# Tuning a nanobody against an AlpA-family regulator

The starting design is a nanobody that lies across several helices of its target, a bacterial transcriptional regulator of the AlpA family. Every structure and effect on binding here is a prediction, plausible but never measured.

Target: MSTSTSEGQILTIKQVADYLKVTERTIYRLAAAKRIPAFKVGGTWRFSRADIDSWIKQQSMEALDPSREEEYTGKSQINDGERK

Starting binder: EVQLVESGGGVVQPGGSLRLSCAASGFTISDYHMHWVRQAPGKGPEWVSSIISKEGRTLYADSVKGRFTISRDNSKNTLYLQMNSLRPEDTALYYCARTRFVFDEETLTLKQDIYSSQGTLVTVSS

Here is the predicted structure of the unmutated complex.
């Protein structure tokens, strides 16, 4: 249950909430909606540290594109591909 | 008056090193997730590295893992990126950003509230 390495660690809702700096309720709702990698052990949500880290990488990459659309130099072709 | 001001960019030879700094004011960097992002000429933005909020866990893109190190000094409210073994493909405008997750009730997803610096150019060439 407890972790020995960052990649093998299994996290609770509280640990993920602390890690992402959101509420436990938010994590529960994401898990129930299948928006965050999660699995159940005995009816309780559990999270792989490695899966959460990969998920955070994906979230960071996705945030890059929308947040930078105005900063796209010259043309508006890439982050929106359709207009300025 | 939130500000992020980066420095340390410049021209280096392949195999060289640079350390970028991003000084924050108007907020405490350990209260947010902090990131380095780069944009190579003619390319879209590429996430490079993150240091996650108070826990301080670090994450890296595969392309820089083992060569770059993100860190912060909370007493100076400053984020760093140590770049070693630089390659020509690391040439880019580098900027820092802060984010905070916000739950969107409509989509049941996390969105990120983002503030980014203007960037500092790193050129790796002979």
């Amino acid at each position: 249950m407890s972790t020995s390495t960052s990649e093998g660690q299994i996290l609770t809702i509280k640990q993920v909430a602390d890690y992402l700096k959101v509420t436990e309720r938010t994590i529960y709702r994401l898990a129930a909606a299948k928006r965050i990698p999660a699995f159940k052990v005995g009816g309780t949500w559990r999270f792989s540290r490695a899966d959460i880290d990969s998920w955070i990488k994906q979230q960071s990459m996705e945030a890059l594109d929308p947040s930078r659309e105005e900063e796209y130099t010259g043309k508006s072709q890439i982050n929106d591909g359709e207009r300025k | 008056e939130v500000q992020l001001v980066e420095s340390g960019g410049g021209v280096v030879q392949p195999g060289g090193s640079l350390r970028l700094s991003c000084a924050a004011s108007g907020f405490t960097i350990s209260d947010y997730h902090m990131h380095w992002v780069r944009q190579a000429p003619g390319k879209g933005p590429e996430w490079v590295s993150s240091i996650i909020s108070k826990e301080g866990r670090t994450l890296y893109a595969d392309s820089v893992k083992g060569r770059f190190t993100i860190s912060r000094d909370n007493s100076k409210n400053t984020l760093y990126l140590q770049m070693n073994s630089l390659r020509p493909e690391d040439t880019a405008l580098y900027y820092c950003a802060r984010t905070r997750f916000v739950f969107d009730e409509e989509t049941l997803t996390l969105k990120q509230d983002i503030y980014s610096s203007q960037g500092t150019l790193v050129t790796v060439s002979s």

Numbering is sequential along each chain, with no antibody scheme. Binder F103, L108 and L110 cover target T26, R29, L30, A33 and W55. Binder H33, I52 and S53 meet target Y19 to K21, while binder W47, L59, Q112 and I114 follow the target helix from D53 to L64.

## 1. F103→V

This swap is a large predicted loss. The binder's phenylalanine spans target T26, R29 and L30, whereas valine reaches only T26. Binder L110 also loses target L30, suggesting that the ring helps hold this patch together.

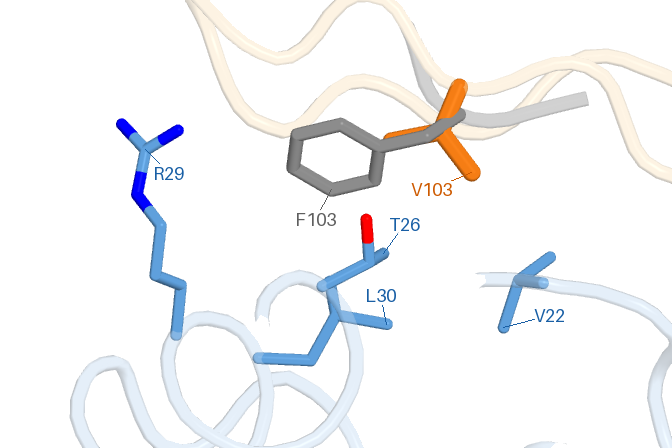
F103→V with target V22, T26, R29 and L30, showing the old side chain in gray, the new in orange and the target's residues in blue. Each close-up shows one of several predicted models, with close polar atoms joined by dashes; the discussion ignores those that don't recur across predictions.

## 2. Q112→R

Arginine makes a much poorer predicted binder. Glutamine hydrogen-bonds to the backbone of target Q59; arginine bonds to target S60 instead, and binder F101 loses contact with Q59. A longer, charged side chain may fit this spot badly.

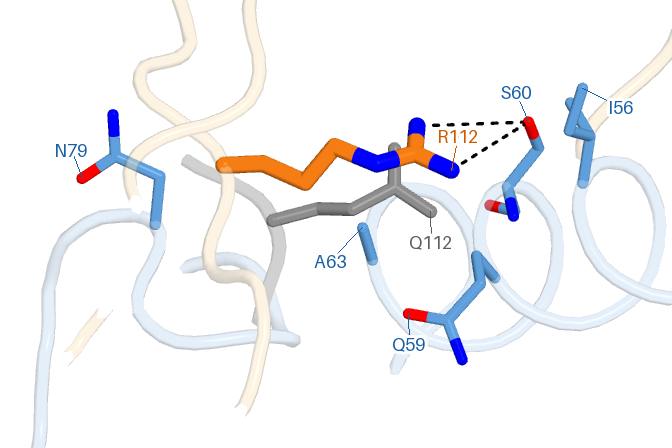
Q112→R with target Q59, S60 and A63.

## 3. I114→N

The swap is computed to be unfavorable. Isoleucine rests against target A63, while asparagine hydrogen-bonds to that residue's backbone and touches target L64. The new bond probably does not repay the cost of stripping water from an amide. Binder D62 also loses its salt bridge to target K57.

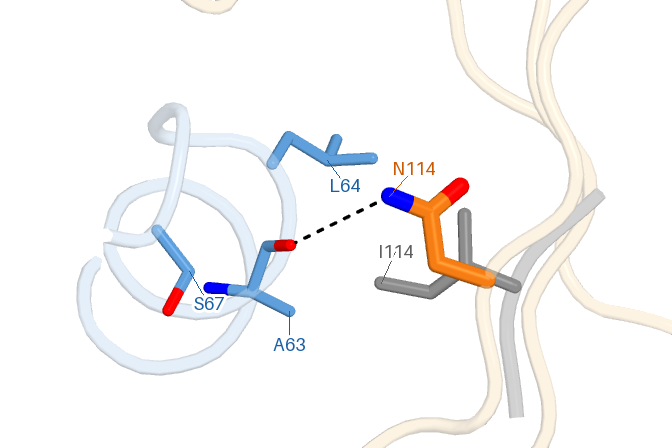
I114→N beside target A63, L64 and S67.

## 4. R57→S

Predicted binding is about unchanged, so the swap is not kept. Binder R57 touches target Y19 and forms a salt bridge with target D53, but sits near the positive target R49. Serine keeps Y19 and hydrogen-bonds to R49, perhaps offsetting the lost bridge.

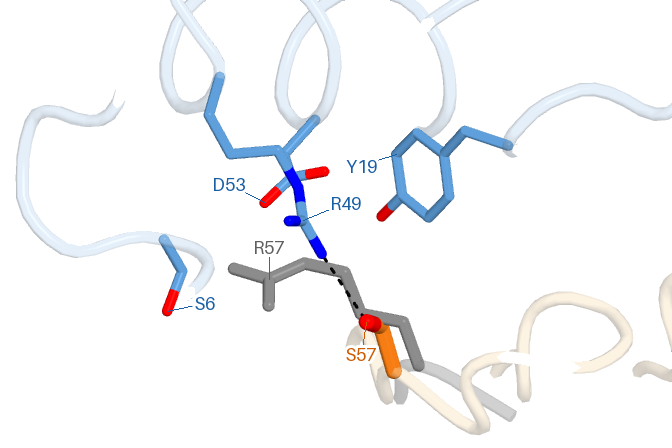
R57→S with target Y19, R49 and D53.

## 5. R57→I

Isoleucine brings a predicted loss. Of arginine's partners it keeps only target Y19, and binder E55 loses its salt bridge to target R49. Unlike serine, it offers these charged surroundings no polar group, which may explain the difference.

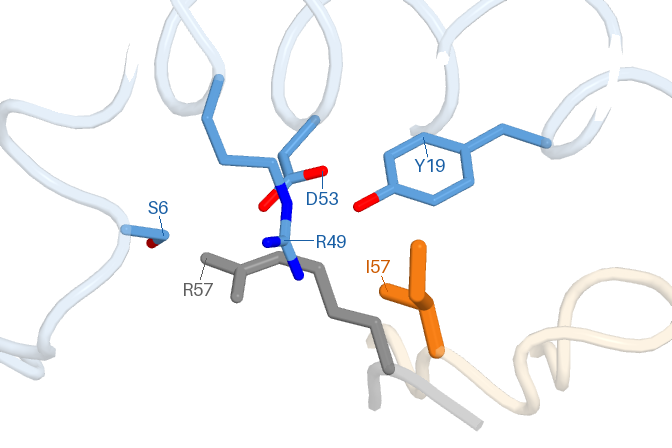
R57→I with target Y19, R49 and D53.

## 6. E55→Q + E105→Y

Together these are computed to be unfavorable. Binder position 55 gives up its salt bridge to target R49, and position 105 trades its bridge to target R29 for a hydrogen bond and packing. Weaker charge pairing is a likely cause, though neither swap is tested alone.

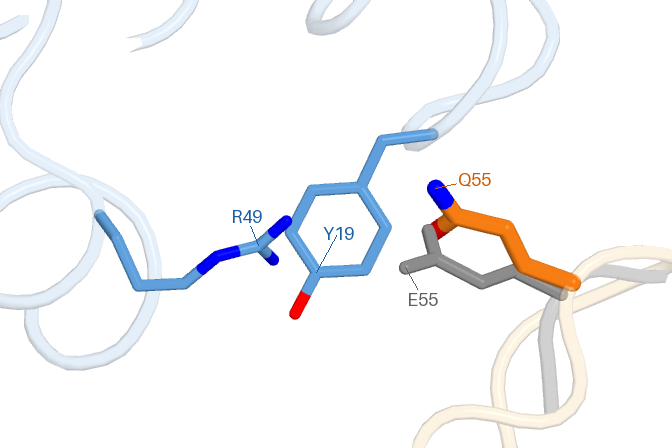
E55→Q beside target Y19 and R49.

## 7. L110→R

The predicted loss is large. Leucine nestles against target L30 and W55, a nonpolar site that presumably suits a charge poorly. Arginine turns to target Q59, the binder shifts, and binder H33 and V37 lose target L20 and L64, respectively.

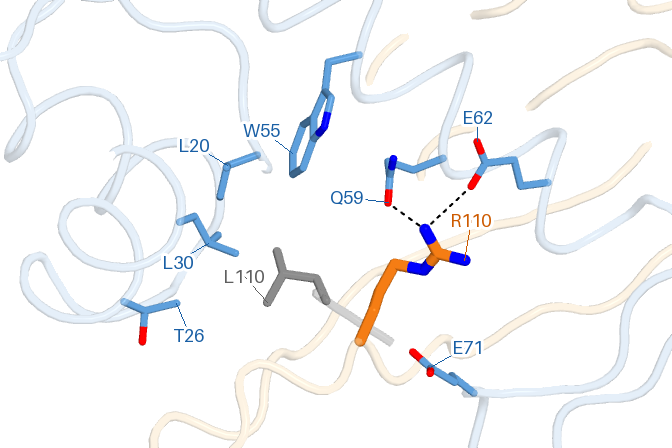
L110→R with target residues including L30, W55 and Q59.

## 8. T107→I

This variant is a poorer predicted binder. Both side chains only graze target R35, although binder T109 loses its contact with that residue. The contacts offer no clear explanation.

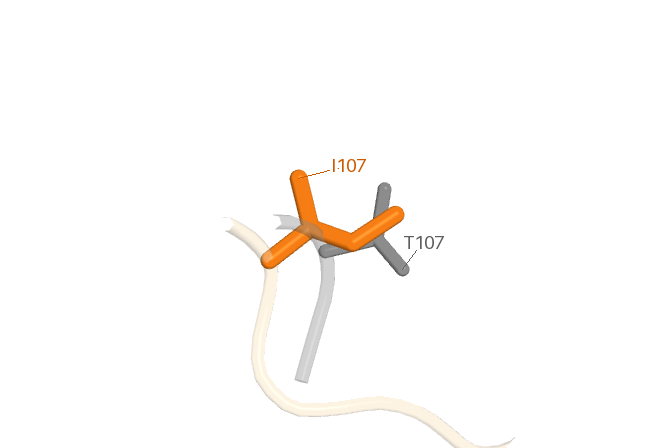
T107→I, with no target residue near enough to draw.

## 9. S53→Y + Q112→L

The pair yields a predicted gain and becomes the running best. Tyrosine keeps serine's contact with target K21, and the backbone of binder D31 gains a hydrogen bond to that lysine. Leucine stays against target A63 but gives up glutamine's bond to the target Q59 backbone. Either swap, or both, could be responsible.

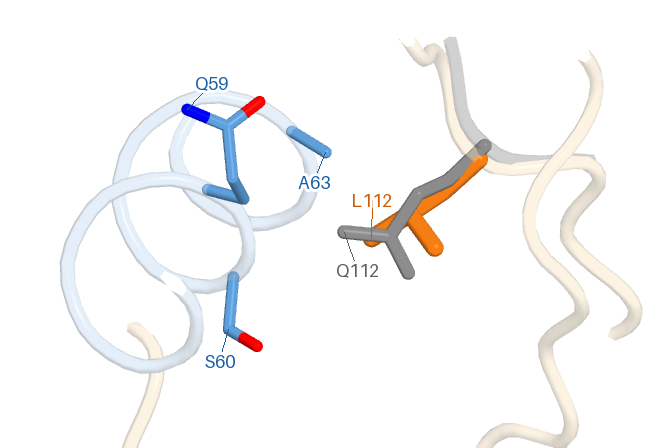
Q112→L with target Q59, S60 and A63.

## 10. R57→K

Lysine is computed to be roughly neutral, and arginine stays. Both touch target Y19 and form a salt bridge with target D53, so they appear to do much the same job, even though lysine no longer approaches target R49.

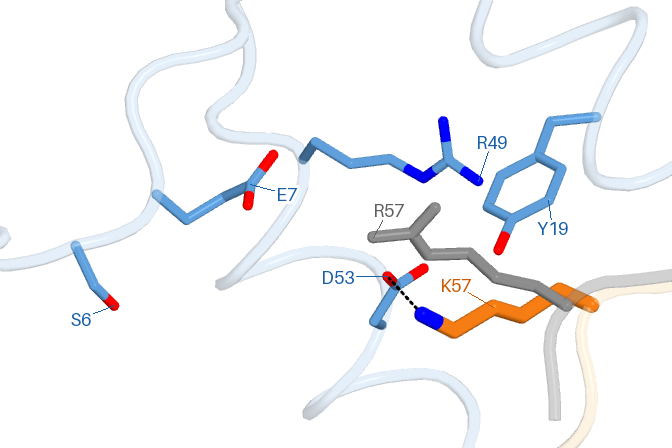
R57→K with target Y19, R49 and D53.

## 11. D31→P

Proline is computed to be unfavorable. The binder's backbone hydrogen bond to target K21 gives way to a faint contact. Proline's rigid ring may keep the loop from taking the shape that bond needs.

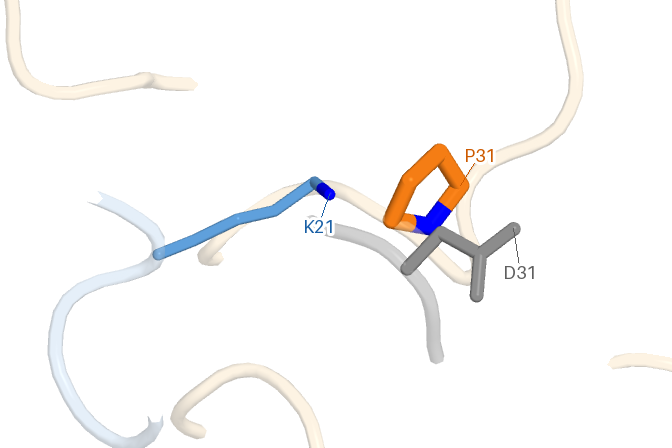
D31→P beside target K21.

## 12. R57→D + E105→Y

Predicted binding hardly moves, and neither swap is kept. Reversing the charge at binder position 57 switches its salt bridge from target D53 to target R49, while tyrosine loses glutamate's bridge to target R29 and finds no lasting partner. The effects could be small or could cancel.

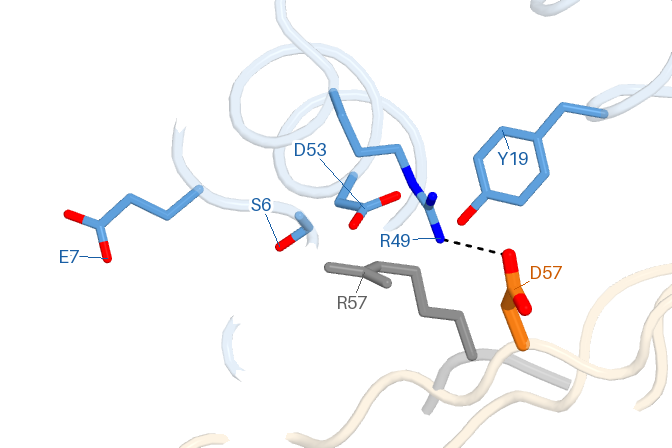
R57→D with target Y19, R49 and D53.

## 13. I52→M

Methionine makes a better predicted binder and is carried forward. It keeps isoleucine's contact with target Y19 and also reaches target I56, probably because it is longer and more flexible. Nearby, binder Y53 gains a hydrogen bond to the target D18 backbone, and binder R57 gains one to target Y19.

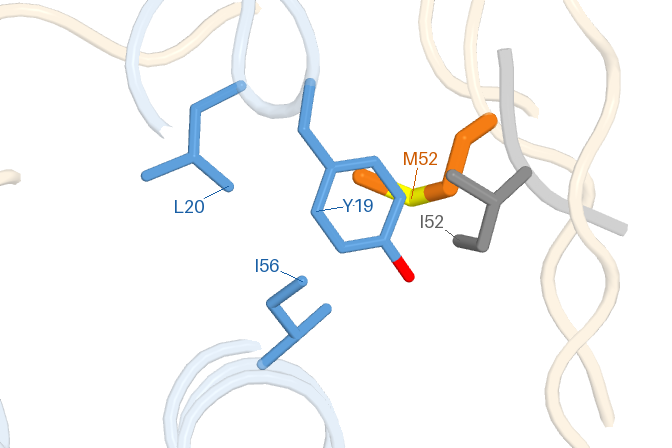
I52→M with target Y19, L20 and I56.

## 14. H33→L + L108→F

This pair is computed to be strongly unfavorable. Histidine touches target L20 and hydrogen-bonds to its backbone; leucine does neither. Binder position 108 moves from target A33 to R29, the pose shifts, and binder D31 and Y53 lose their hydrogen bonds to the target. Losing the histidine anchor may matter, but the two effects cannot be separated.

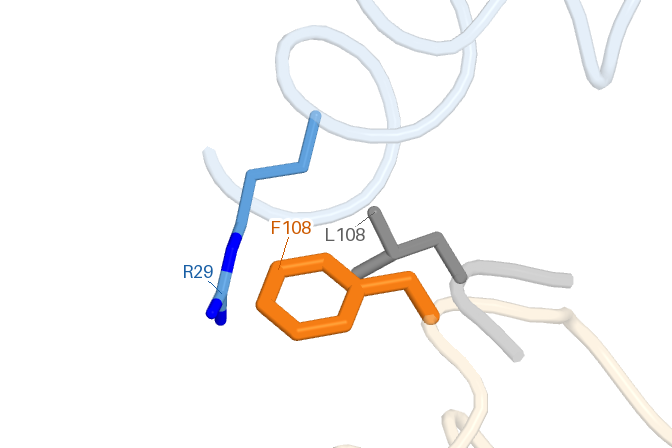
L108→F beside target R29, with the old binder overlaid on the new pose.

## 15. S50→N

The swap is a predicted gain and joins the running best. Serine only brushes target S60, and asparagine brushes both S60 and I56, so direct contacts explain little. The benefit may be indirect: binder M52 now reaches target L20, and binder D62 forms a salt bridge with target K57.

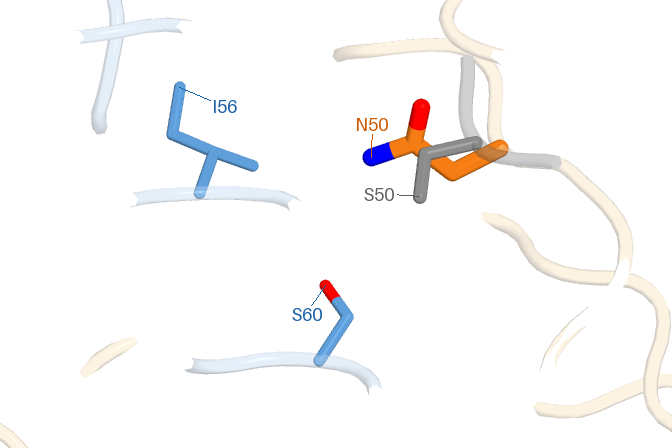
S50→N beside target I56 and S60.

## 16. Y53→D + R100→G

The result is a far poorer predicted binder, which cannot be placed reliably on the target. Beforehand, binder Y53 touches target D18 and K21, while binder R100 has no stable target partner. Aspartate might repel D18, or glycine might loosen the binder's loop, but both ideas are speculative.

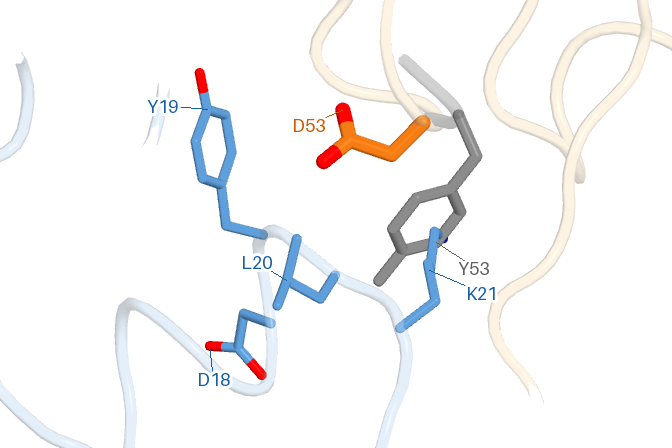
Y53→D with target D18, Y19, L20 and K21.

## 17. F101→D

Aspartate gives a predicted loss. Phenylalanine lies against target L20, whereas aspartate only skims L20 and V22, plausibly because a short, charged group suits them poorly. The binder shifts, separating its M52 from target L20 and its L108 from target A33.

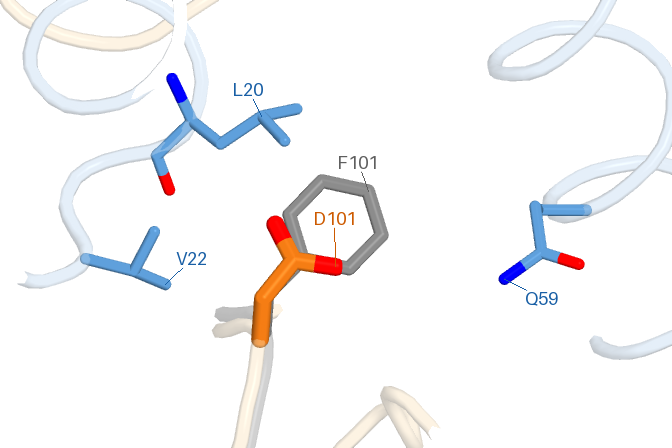
F101→D with target L20, V22 and Q59.

## The final design and what the target wants

The overall best is variant 15, carrying S50→N + I52→M + S53→Y + Q112→L. It is a far better predicted binder than the start, with a confidently modelled interface.

Final binder: EVQLVESGGGVVQPGGSLRLSCAASGFTISDYHMHWVRQAPGKGPEWVSNIMYKEGRTLYADSVKGRFTISRDNSKNTLYLQMNSLRPEDTALYYCARTRFVFDEETLTLKLDIYSSQGTLVTVSS

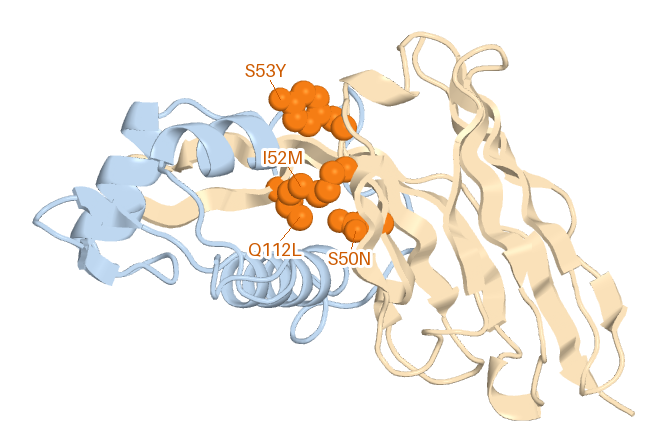
The final complex, with the target in pale blue, the binder in pale orange and side chains that differ from the start as orange spheres.

The predictions favor broad nonpolar coverage: a large ring at binder 103 and leucine at 110 around target L30, phenylalanine at 101 against target L20, and isoleucine at 114 beside target A63. At binder 52 they favor methionine, which spans target Y19, L20 and I56, with asparagine nearby at 50. Binder Y53 and L112 are favored as a pair. Binder W47 and L59 line the target helix but are untested.

Among polar contacts, the predictions favor designs that keep the hydrogen bonds from binder D31 and H33 to target K21 and L20. Binder 57, near opposite target charges, appears to accept various polar residues better than isoleucine. The predictions argue against shrinking binder F103, placing aspartate at 101 or arginine at 110 or 112, putting proline at 31, and removing the charges at 55 and 105 together.